Tuning an antibody against the RecR Toprim domain

The surface this antibody covers is mostly one helix, flanked by a loop and a short strand, where exposed hydrophobic side chains lie among charged ones. It belongs to the target, the Toprim domain of recombination protein RecR. Every structure and every effect on binding described here is computed, and none has been measured.

The target sequence is: TKLMIVTTNEDLERIESANIYNGLYHITNGEISLRKNVVIEHTNIKTIKERVLNGSFKEIIIATSYTHDGEVTADYIIRMLEDIKDLQIYRIGFGIP

The starting antibody Fv is: VH: QVQLQQSGPRLVRPSQTLSLTCAISGDSINSLRVSWSWIRQSPSRGLEWLGRTYVLPEPDNYYAVSVKSRITVNPDTSRNQFTLQLNSVTPEDTALYYCARGRREFQSGYYFQYWGQGTLVTVSS VL: QSALTQPASVSGSPGQSITISCTGTSSNIGGNNYVSWYQQHPDKAPKVLLYDVSKRPSGVSSRFSGSKSGNTASLTISGLQAEDQADYHCSSSEGRRGDVFGGGTKLTVL

The two are predicted to dock like this:
């Protein structure tokens, strides 16, 4: 019932190795970036809504970076999902110390 | 300090287009986690949200159903301002119009953090 | 015909607590926690008091608190002061359909 949205497979592997999360993942393969010319079509962001609508998720955890690009991406995902009822959306930072 | 300064005509004739401008100082229209909205207030309907624009990552506009066929909200990043255009006005569009900056905190909907000073627009012959 | 229903007026004496209700539907207040409250003094623009039902932005007195149950949100003002005399508006998000407001409540401090 939980879906965590991560940017890269490396982030997924790090979270898995910490053994702190037992839900499913959605890997976006990038963050929206005007400066780096990364548009939404170059990522797996657009498929998130369809996956959530077709699934049984009750919690969405957005784990994009705490950079400008990561926050733009997180806000876009929140707006994409905000009209879905009975869905809890959480924003956490994925720190890479 | 963020300030929103409104300008535009105070009298508009029926069937014409109402145009208002909201100039932003102390902040960039490209700020993260914000939206730019128009809200109006009248004695009969109270506060009424009309529309908003999100500028990042690309322009994305939401409009109230009641005005969707007549409204346009346009950001102008080069002048750090945004505008309201409401077509085909009638006397029922007479109201005090506000622009506002909406801000998202965490996993919330937007709340209207900063408001312009208000522009009373009268629609009459 | 506001989408959210508030009492037209409430009153209280200095030092007392008062509560203003805001009732909506499962499409707004009942369906999410995107509820905010605004204070509006005469001839002034509204000022946010609470968002997400009960959270206060920086600079807003802890005398203002909020809650919700079912389709009804509540604003409570404790330690009522003369300066609290104003109109109070609730608001709720309906997602991509935008925001809705209550009709407003005039608070009179006796």
């Amino acid at each position: 019932t939980k879906l965590m949205i991560v940017t890269t497979n490396e982030d997924l592997e790090r979270i898995e190795s910490a053994n702190i999360y037992n839900g499913l993942y959605h890997i976006t393969n990038g963050e929206i970036s005007l400066r780096k010319n990364v548009v939404i079509e170059h990522t797996n962001i657009k498929t998130i809504k369809e996956r959530v609508l077709n699934g049984s998720f009750k919690e969405i955890i957005i784990a994009t970076s705490y950079t400008h690009d990561g926050e733009v991406t997180a806000d876009y995902i929140i707006r994409m999902l905000e009209d879905i009822k009975d869905l809890q959306i959480y924003r956490i930072g994925f720190g890479i110390p | 300090q963020v300030q929103l300064q409104q300008s535009g005509p105070r009298l508009v004739r029926p069937s014409q287009t109402l145009s208002l401008t909201c100039a932003i100082s102390g902040d960039s229209i490209n700020s993260l986690r914000v939206s730019w909205s128009w809200i109006r207030q009248s004695p009969s309907r109270g506060l009424e949200w009309l529309g908003r624009t999100y500028v990042l990552p690309e322009p994305d506009n939401y409009y109230a159903v009641s005005v969707k066929s007549r409204i346009t909200v346009n950001p102008d990043t080069s002048r750090n301002q945004f505008t309201l255009q409401l077509n085909s006005v009638t006397p029922e569009d007479t109201a005090l119009y506000y622009c506002a900056r909406g801000r998202r905190e965490f996993q919330s909907g937007y709340y209207f953090q900063y408001w312009g000073q208000g522009t009373l627009v009268t629609v009459s012959s | 015909q506001s989408a959210l229903t508030q009492p037209a007026s409430v009153s209280g004496s200095p030092g007392q607590s008062i509560t203003i209700s805001c009732t909506g539907t499962s499409s707004n207040i009942g369906g999410n926690n995107y509820v905010s409250w605004y204070q509006q003094h005469p001839d002034k623009a509204p000022k946010v008091l609470l968002y997400d039902v009960s959270k206060r932005p920086s600079g807003v007195s802890s005398r203002f608190s909020g809650s919700k149950s079912g389709n009804t949100a509540s604003l409570t003002i404790s330690g009522l002061q003369a300066e609290d005399q104003a109109d109070y508006h609730c608001s709720s998000s309906e997602g991509r359909r935008g925001d809705v407001f209550g009709g407003g409540t005039k608070l009179t401090v006796l």

Numbering runs sequentially along each chain and follows no antibody scheme. Each trial starts from the best design so far, and its swaps carry forward only if they improve on it.

Trial 1 makes heavy-chain D60R/R104I. D60, in CDR-H2, forms a salt bridge with target R79, while R104, in CDR-H3, pairs with target D75 and E82 but sits near the like charge of R79. The resulting complex is predicted to be far looser than the starting one, and no reliable pose emerges. Placing a positive charge opposite target R79 and removing the acids' partner could each be costly, but the two effects cannot be separated.

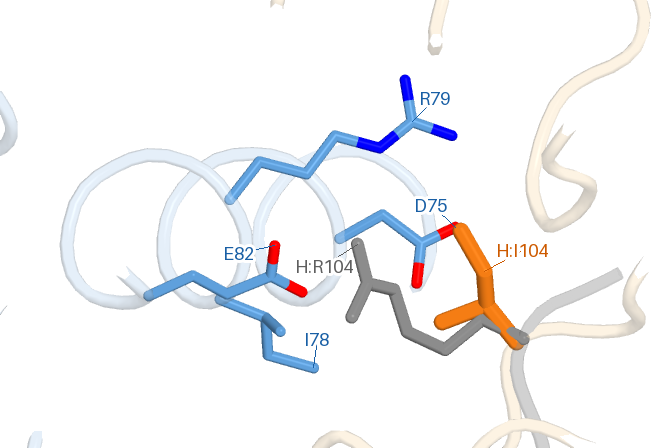
Heavy-chain R104I, with the old side chain in gray, the new one in orange, and target D75, I78, R79 and E82 in blue. Each close-up shows one of several predicted models, with close polar atoms joined by dashes; the text goes by what most predictions agree on, which may be fewer bonds.

Trial 2 makes heavy-chain Q107L in CDR-H3, where the glutamine rests against I89 and Y90 on the target's strand. Against the starting design, the variant roughly ties on predicted affinity and is not kept. Leucine lies against target Y90 and R91, so it may simply trade one modest contact for another.

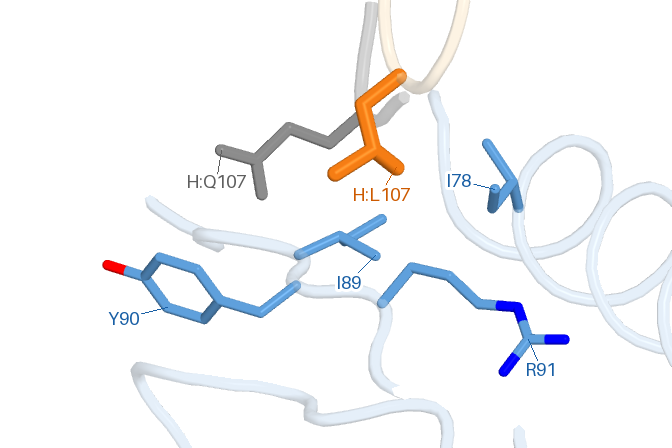
Heavy-chain Q107L beside target I78, I89, Y90 and R91.

Trial 3 replaces the same strand-facing glutamine with an aromatic ring, heavy-chain Q107F. What this does, basically, is leave predicted binding about where it was. Phenylalanine also meets target Y90 and R91, which suggests that extra hydrophobic surface earns little here. The glutamine stays.

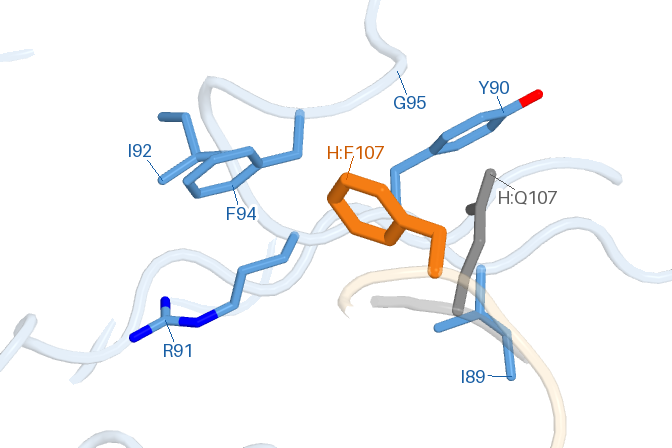
Heavy-chain Q107F with target I89, Y90, R91 and their neighbors.

Trial 4 makes heavy-chain L56Q in CDR-H2. The leucine touches target V72, and its backbone hydrogen-bonds to target R79. The computed verdict is strongly detrimental, and the antibody can no longer be placed with confidence. Glutamine could offer the same backbone bond, so the likely trouble is a polar amide on a hydrophobic patch.

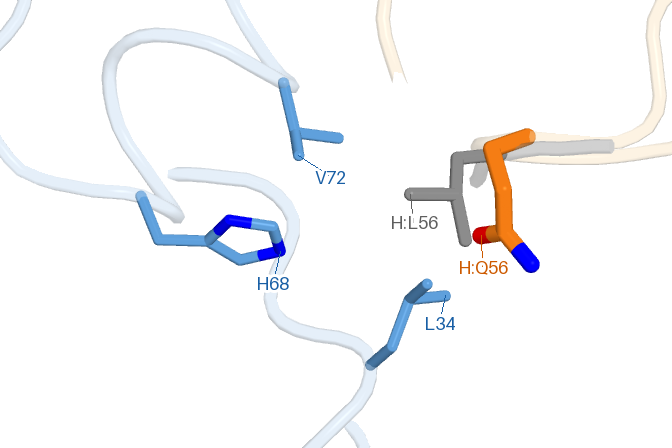
Heavy-chain L56Q near target L34, H68 and V72.

Trial 5 combines heavy-chain D60E with light-chain R96K. The aspartate pairs with target R79, and the arginine, in CDR-L3, leans on target D83. This complex is predicted to be tighter than the starting one, and both swaps carry forward. Glutamate keeps the salt bridge, while lysine stays against target D83 and adds a backbone hydrogen bond to it, despite approaching the positive target K49. Elsewhere, heavy-chain Q107 and Y110 gain hydrogen bonds, and heavy-chain R104 loses its bridge to target E82. Both swaps preserve charge, so better geometry is the plausible cause, though neither can be credited alone.

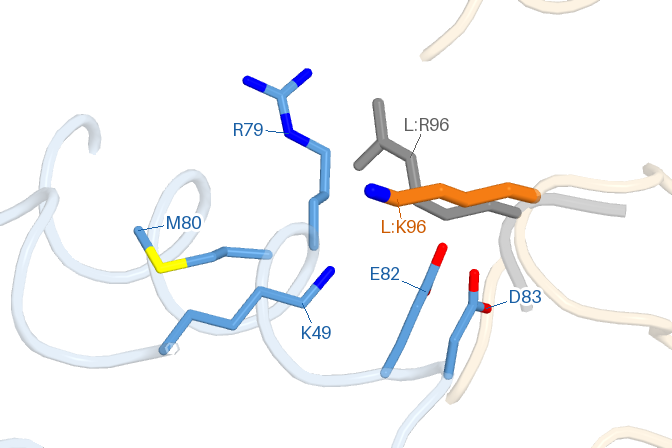
Light-chain R96K among target K49, R79, M80, E82 and D83.

Trial 6 makes heavy-chain Y54I in CDR-H2, removing a ring that lies against target R79. Against the best design so far, the variant loses on predicted affinity. Isoleucine only grazes that arginine, the pose shifts, and heavy-chain L56 loses its backbone bond to it, although other contacts form. A flat ring probably supports the arginine better than a short, branched side chain does.

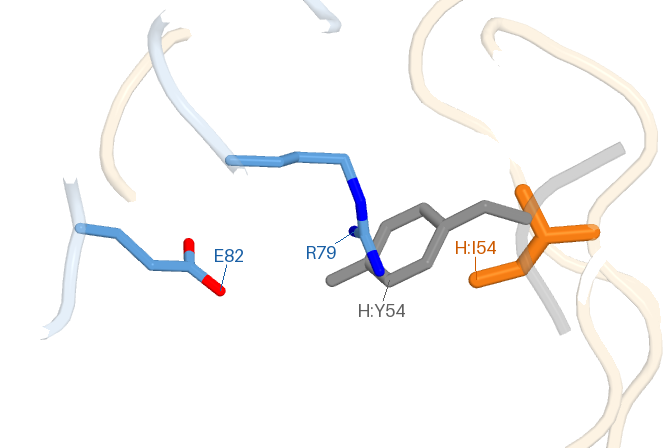
Heavy-chain Y54I next to target R79 and E82.

Trial 7 makes heavy-chain L56K/F106L. L56 sits on target V72, whereas F106, in CDR-H3, has no consistent partner. The pair sharply reduces predicted binding and leaves no trustworthy pose. A charge on the hydrophobic patch would fit the glutamine result, but F106L may contribute too.

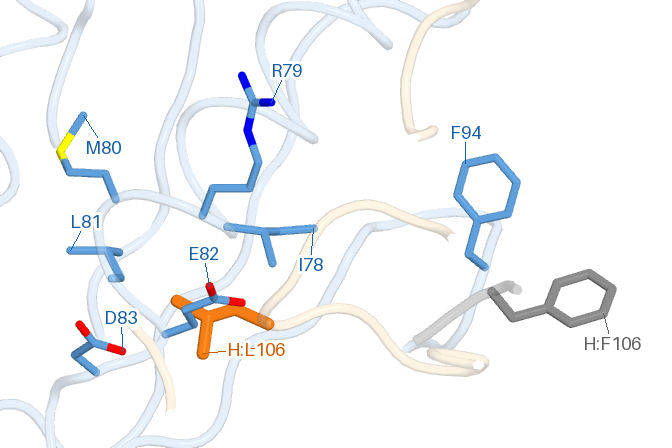
Heavy-chain F106L, laid onto the earlier design's pose, with target I78 through D83 and F94.

Trial 8 joins heavy-chain L32Y, in CDR-H1, with light-chain G95R, in CDR-L3. The leucine contacts target H68 and E71, and the glycine just brushes target E82 and D83. The computed verdict is beneficial, and both swaps are kept. Tyrosine spans target H68, E71 and V72, the arginine forms a salt bridge with target E82, and heavy-chain N30 and L56 now reach target L34. Broader coverage of the helix and a complementary charge could both help, in unknown proportions.

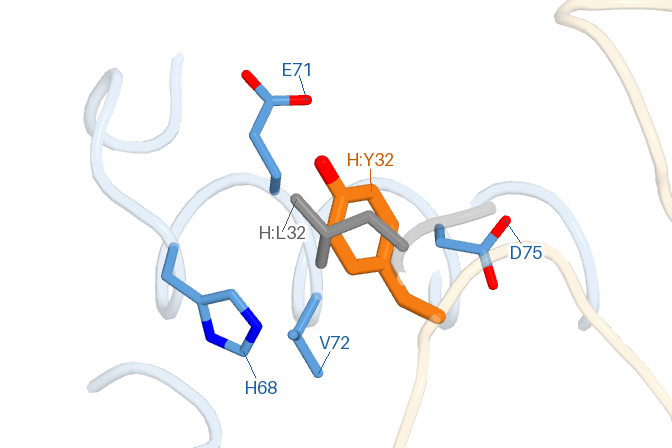
Heavy-chain L32Y beside target H68, E71, V72 and D75.

Trial 9 makes heavy-chain Q107G, at a glutamine that by now only skims target I89. The complex is predicted to be far looser than with the best design so far. Glycine makes no lasting contact, and heavy-chain R104 comes near the like charge of target R79, but the contacts hardly explain so large a loss. Since leucine and phenylalanine are tolerated in earlier trials, glycine may make the loop too flexible.

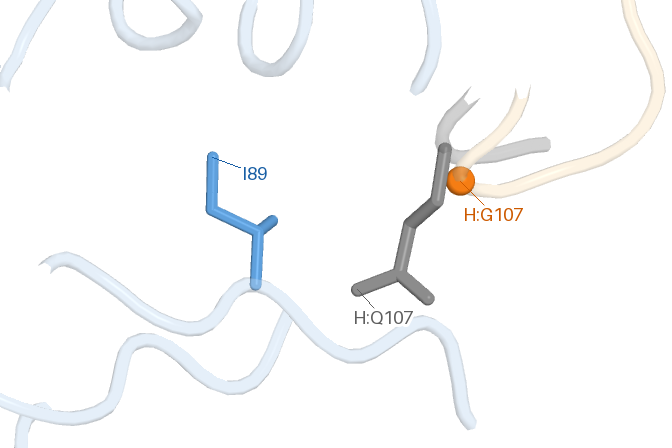
Heavy-chain Q107G near target I89.

Trial 10 makes heavy-chain V55P, at a CDR-H2 position with no regular target contact. Against the best design so far, the variant wins on predicted affinity and carries forward. Proline has no regular contact either. Heavy-chain F106 settles onto target I89, while heavy-chain R104 gives up its bridge to target D75. These shifts offer no clear explanation, but proline restricts the backbone and may hold the loop in a useful shape.

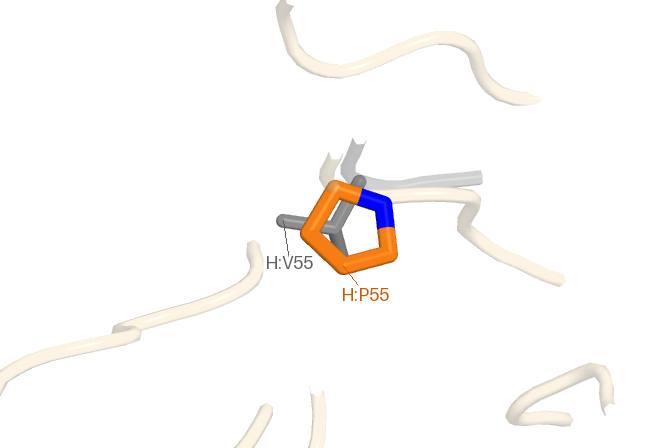
Heavy-chain V55P, with no target residue close enough to draw.

Trial 11 makes heavy-chain L56N/R104L. The leucine now rests on target L34 and V72, and the arginine pairs with target E82. What these swaps do is cut predicted binding steeply, leaving the pose uncertain. Losing hydrophobic packing and a salt bridge together is a plausible cause, although neither loss is isolated.

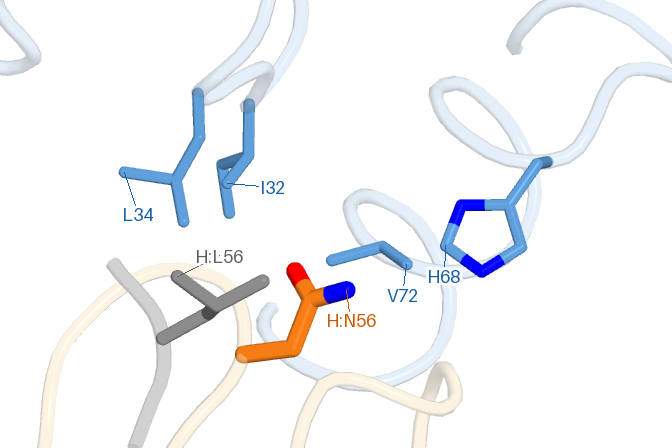
Heavy-chain L56N, laid onto the earlier design's pose, with target I32, L34, H68 and V72.

Trial 12 makes heavy-chain P57L, replacing a CDR-H2 proline nestled against target I32, I40 and Y76. The computed verdict is severely detrimental, with no dependable pose to inspect. Leucine is hydrophobic too, so the proline's compact shape or its constraint on the backbone probably matters.

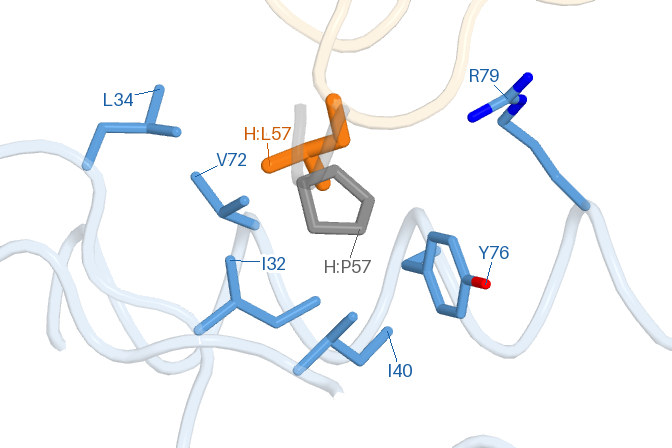
Heavy-chain P57L among target I32, L34, I40, V72, Y76 and R79.

Trial 13 combines heavy-chain E58D with light-chain R97F. The glutamate, in CDR-H2, bridges to target K46 while lying near target E41, and the arginine, in CDR-L3, bridges to target D83. The complex is predicted to be looser than with the best design so far. Aspartate loses the bridge but keeps the acidic neighbor. Phenylalanine touches target D83 without pairing with its charge, and light-chain K96 loses its own bridge there. Lost charge pairing on either chain could account for the decline.

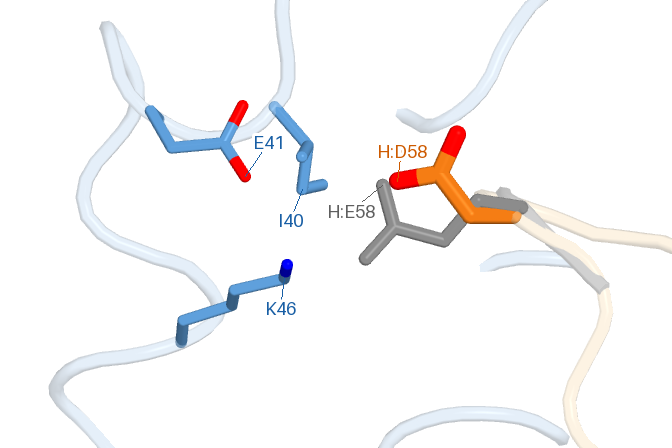
Heavy-chain E58D beside target I40, E41 and K46.

Trial 14 pairs heavy-chain Y54L with light-chain K96R. The tyrosine lies against target R79, while the lysine engages target R79, E82 and D83. Against the best design so far, the variant loses heavily on predicted affinity. Yet leucine still touches target R79, and arginine bridges to both acids. Heavy-chain R33 loses a backbone bond to target D75, but the contacts do not explain the size of the drop. A plausible set of contacts is no guarantee of a favorable prediction.

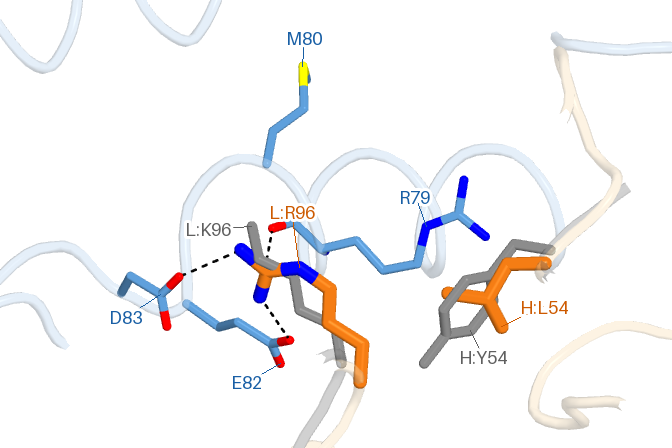
Light-chain K96R and heavy-chain Y54L with target R79, M80, E82 and D83.

Trial 15 makes heavy-chain P57M/Q107I. The proline sits against target I32, I40 and Y76, and the glutamine scarcely reaches target I78 and I89. Together the swaps greatly reduce predicted binding. Methionine misses target I40. Isoleucine contacts target I78, I89 and Y90, but heavy-chain F106 loses its hold on I78 and I89. The new packing may merely displace a neighbor's, while losing the proline may again disturb CDR-H2.

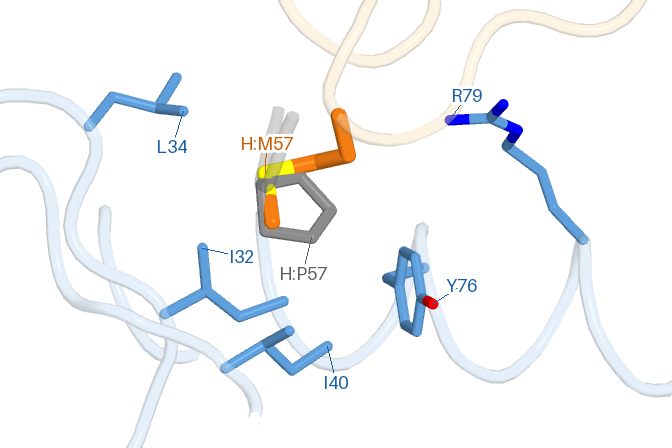
Heavy-chain P57M among target I32, L34, I40, Y76 and R79.

Trial 16 makes heavy-chain Y54F/P57F, changing the tyrosine on target R79 and the proline on target I32, I40 and Y76. The computed verdict is detrimental. Heavy-chain F54 keeps the arginine contact, but F57 lies against target I32, S33 and L34, and heavy-chain L56 loses its backbone bond to target R79. Removing the proline is the likelier cause, given the other swaps there, though the missing tyrosine hydroxyl is not tested alone.

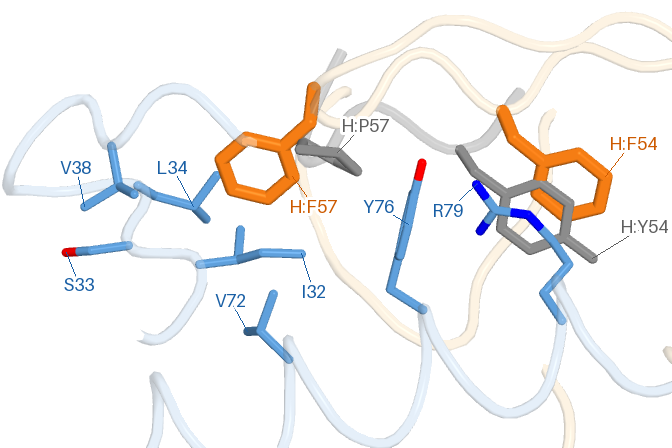
Heavy-chain Y54F/P57F with target I32, S33, L34, V38, V72, Y76 and R79.

The best design overall comes from trial 10 and carries heavy-chain L32Y/V55P/D60E and light-chain G95R/R96K. It is predicted to bind far better than the start, and its interface is modeled with confidence.

Its sequence is: VH: QVQLQQSGPRLVRPSQTLSLTCAISGDSINSYRVSWSWIRQSPSRGLEWLGRTYPLPEPENYYAVSVKSRITVNPDTSRNQFTLQLNSVTPEDTALYYCARGRREFQSGYYFQYWGQGTLVTVSS VL: QSALTQPASVSGSPGQSITISCTGTSSNIGGNNYVSWYQQHPDKAPKVLLYDVSKRPSGVSSRFSGSKSGNTASLTISGLQAEDQADYHCSSSERKRGDVFGGGTKLTVL

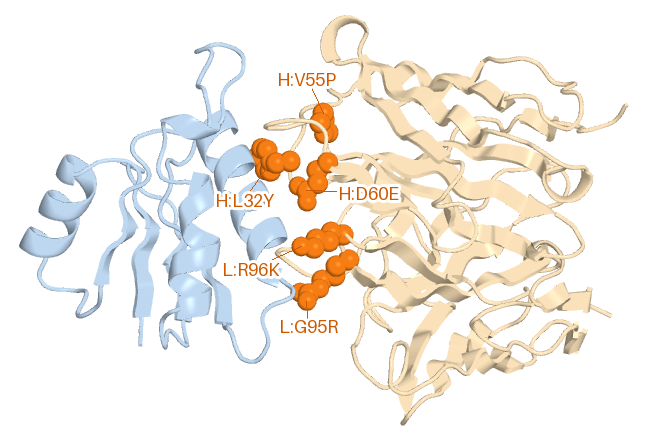
The whole final complex, with the target in pale blue, the binder in pale orange, and side chains that differ from the start as orange spheres.

For this target, the predictions favor a CDR-H2 with heavy-chain L56 on target L34 and V72, heavy-chain P57 against target I32, I40 and Y76, and a proline at heavy-chain position 55, probably for shape. Target R79 is best met by the ring of heavy-chain Y54, the backbone of L56 and the acid of E60. Heavy-chain Y32 offers a broad aromatic surface to the helix, and heavy-chain F106 covers target I78 and the strand.

Around that packing, the predictions favor complementary charges: heavy-chain R33 for target E71, heavy-chain E58 for target K46, heavy-chain R104 for target E82, and light-chain R95, K96 and R97 around target E82 and D83. Support for these comes from modeled contacts and paired swaps, so their individual worth is uncertain. The predictions argue against stripping those charges and, on the heavy chain, against polar or charged side chains at 56, bulky replacements for proline at 57, aliphatic side chains at 54, and glycine at 107.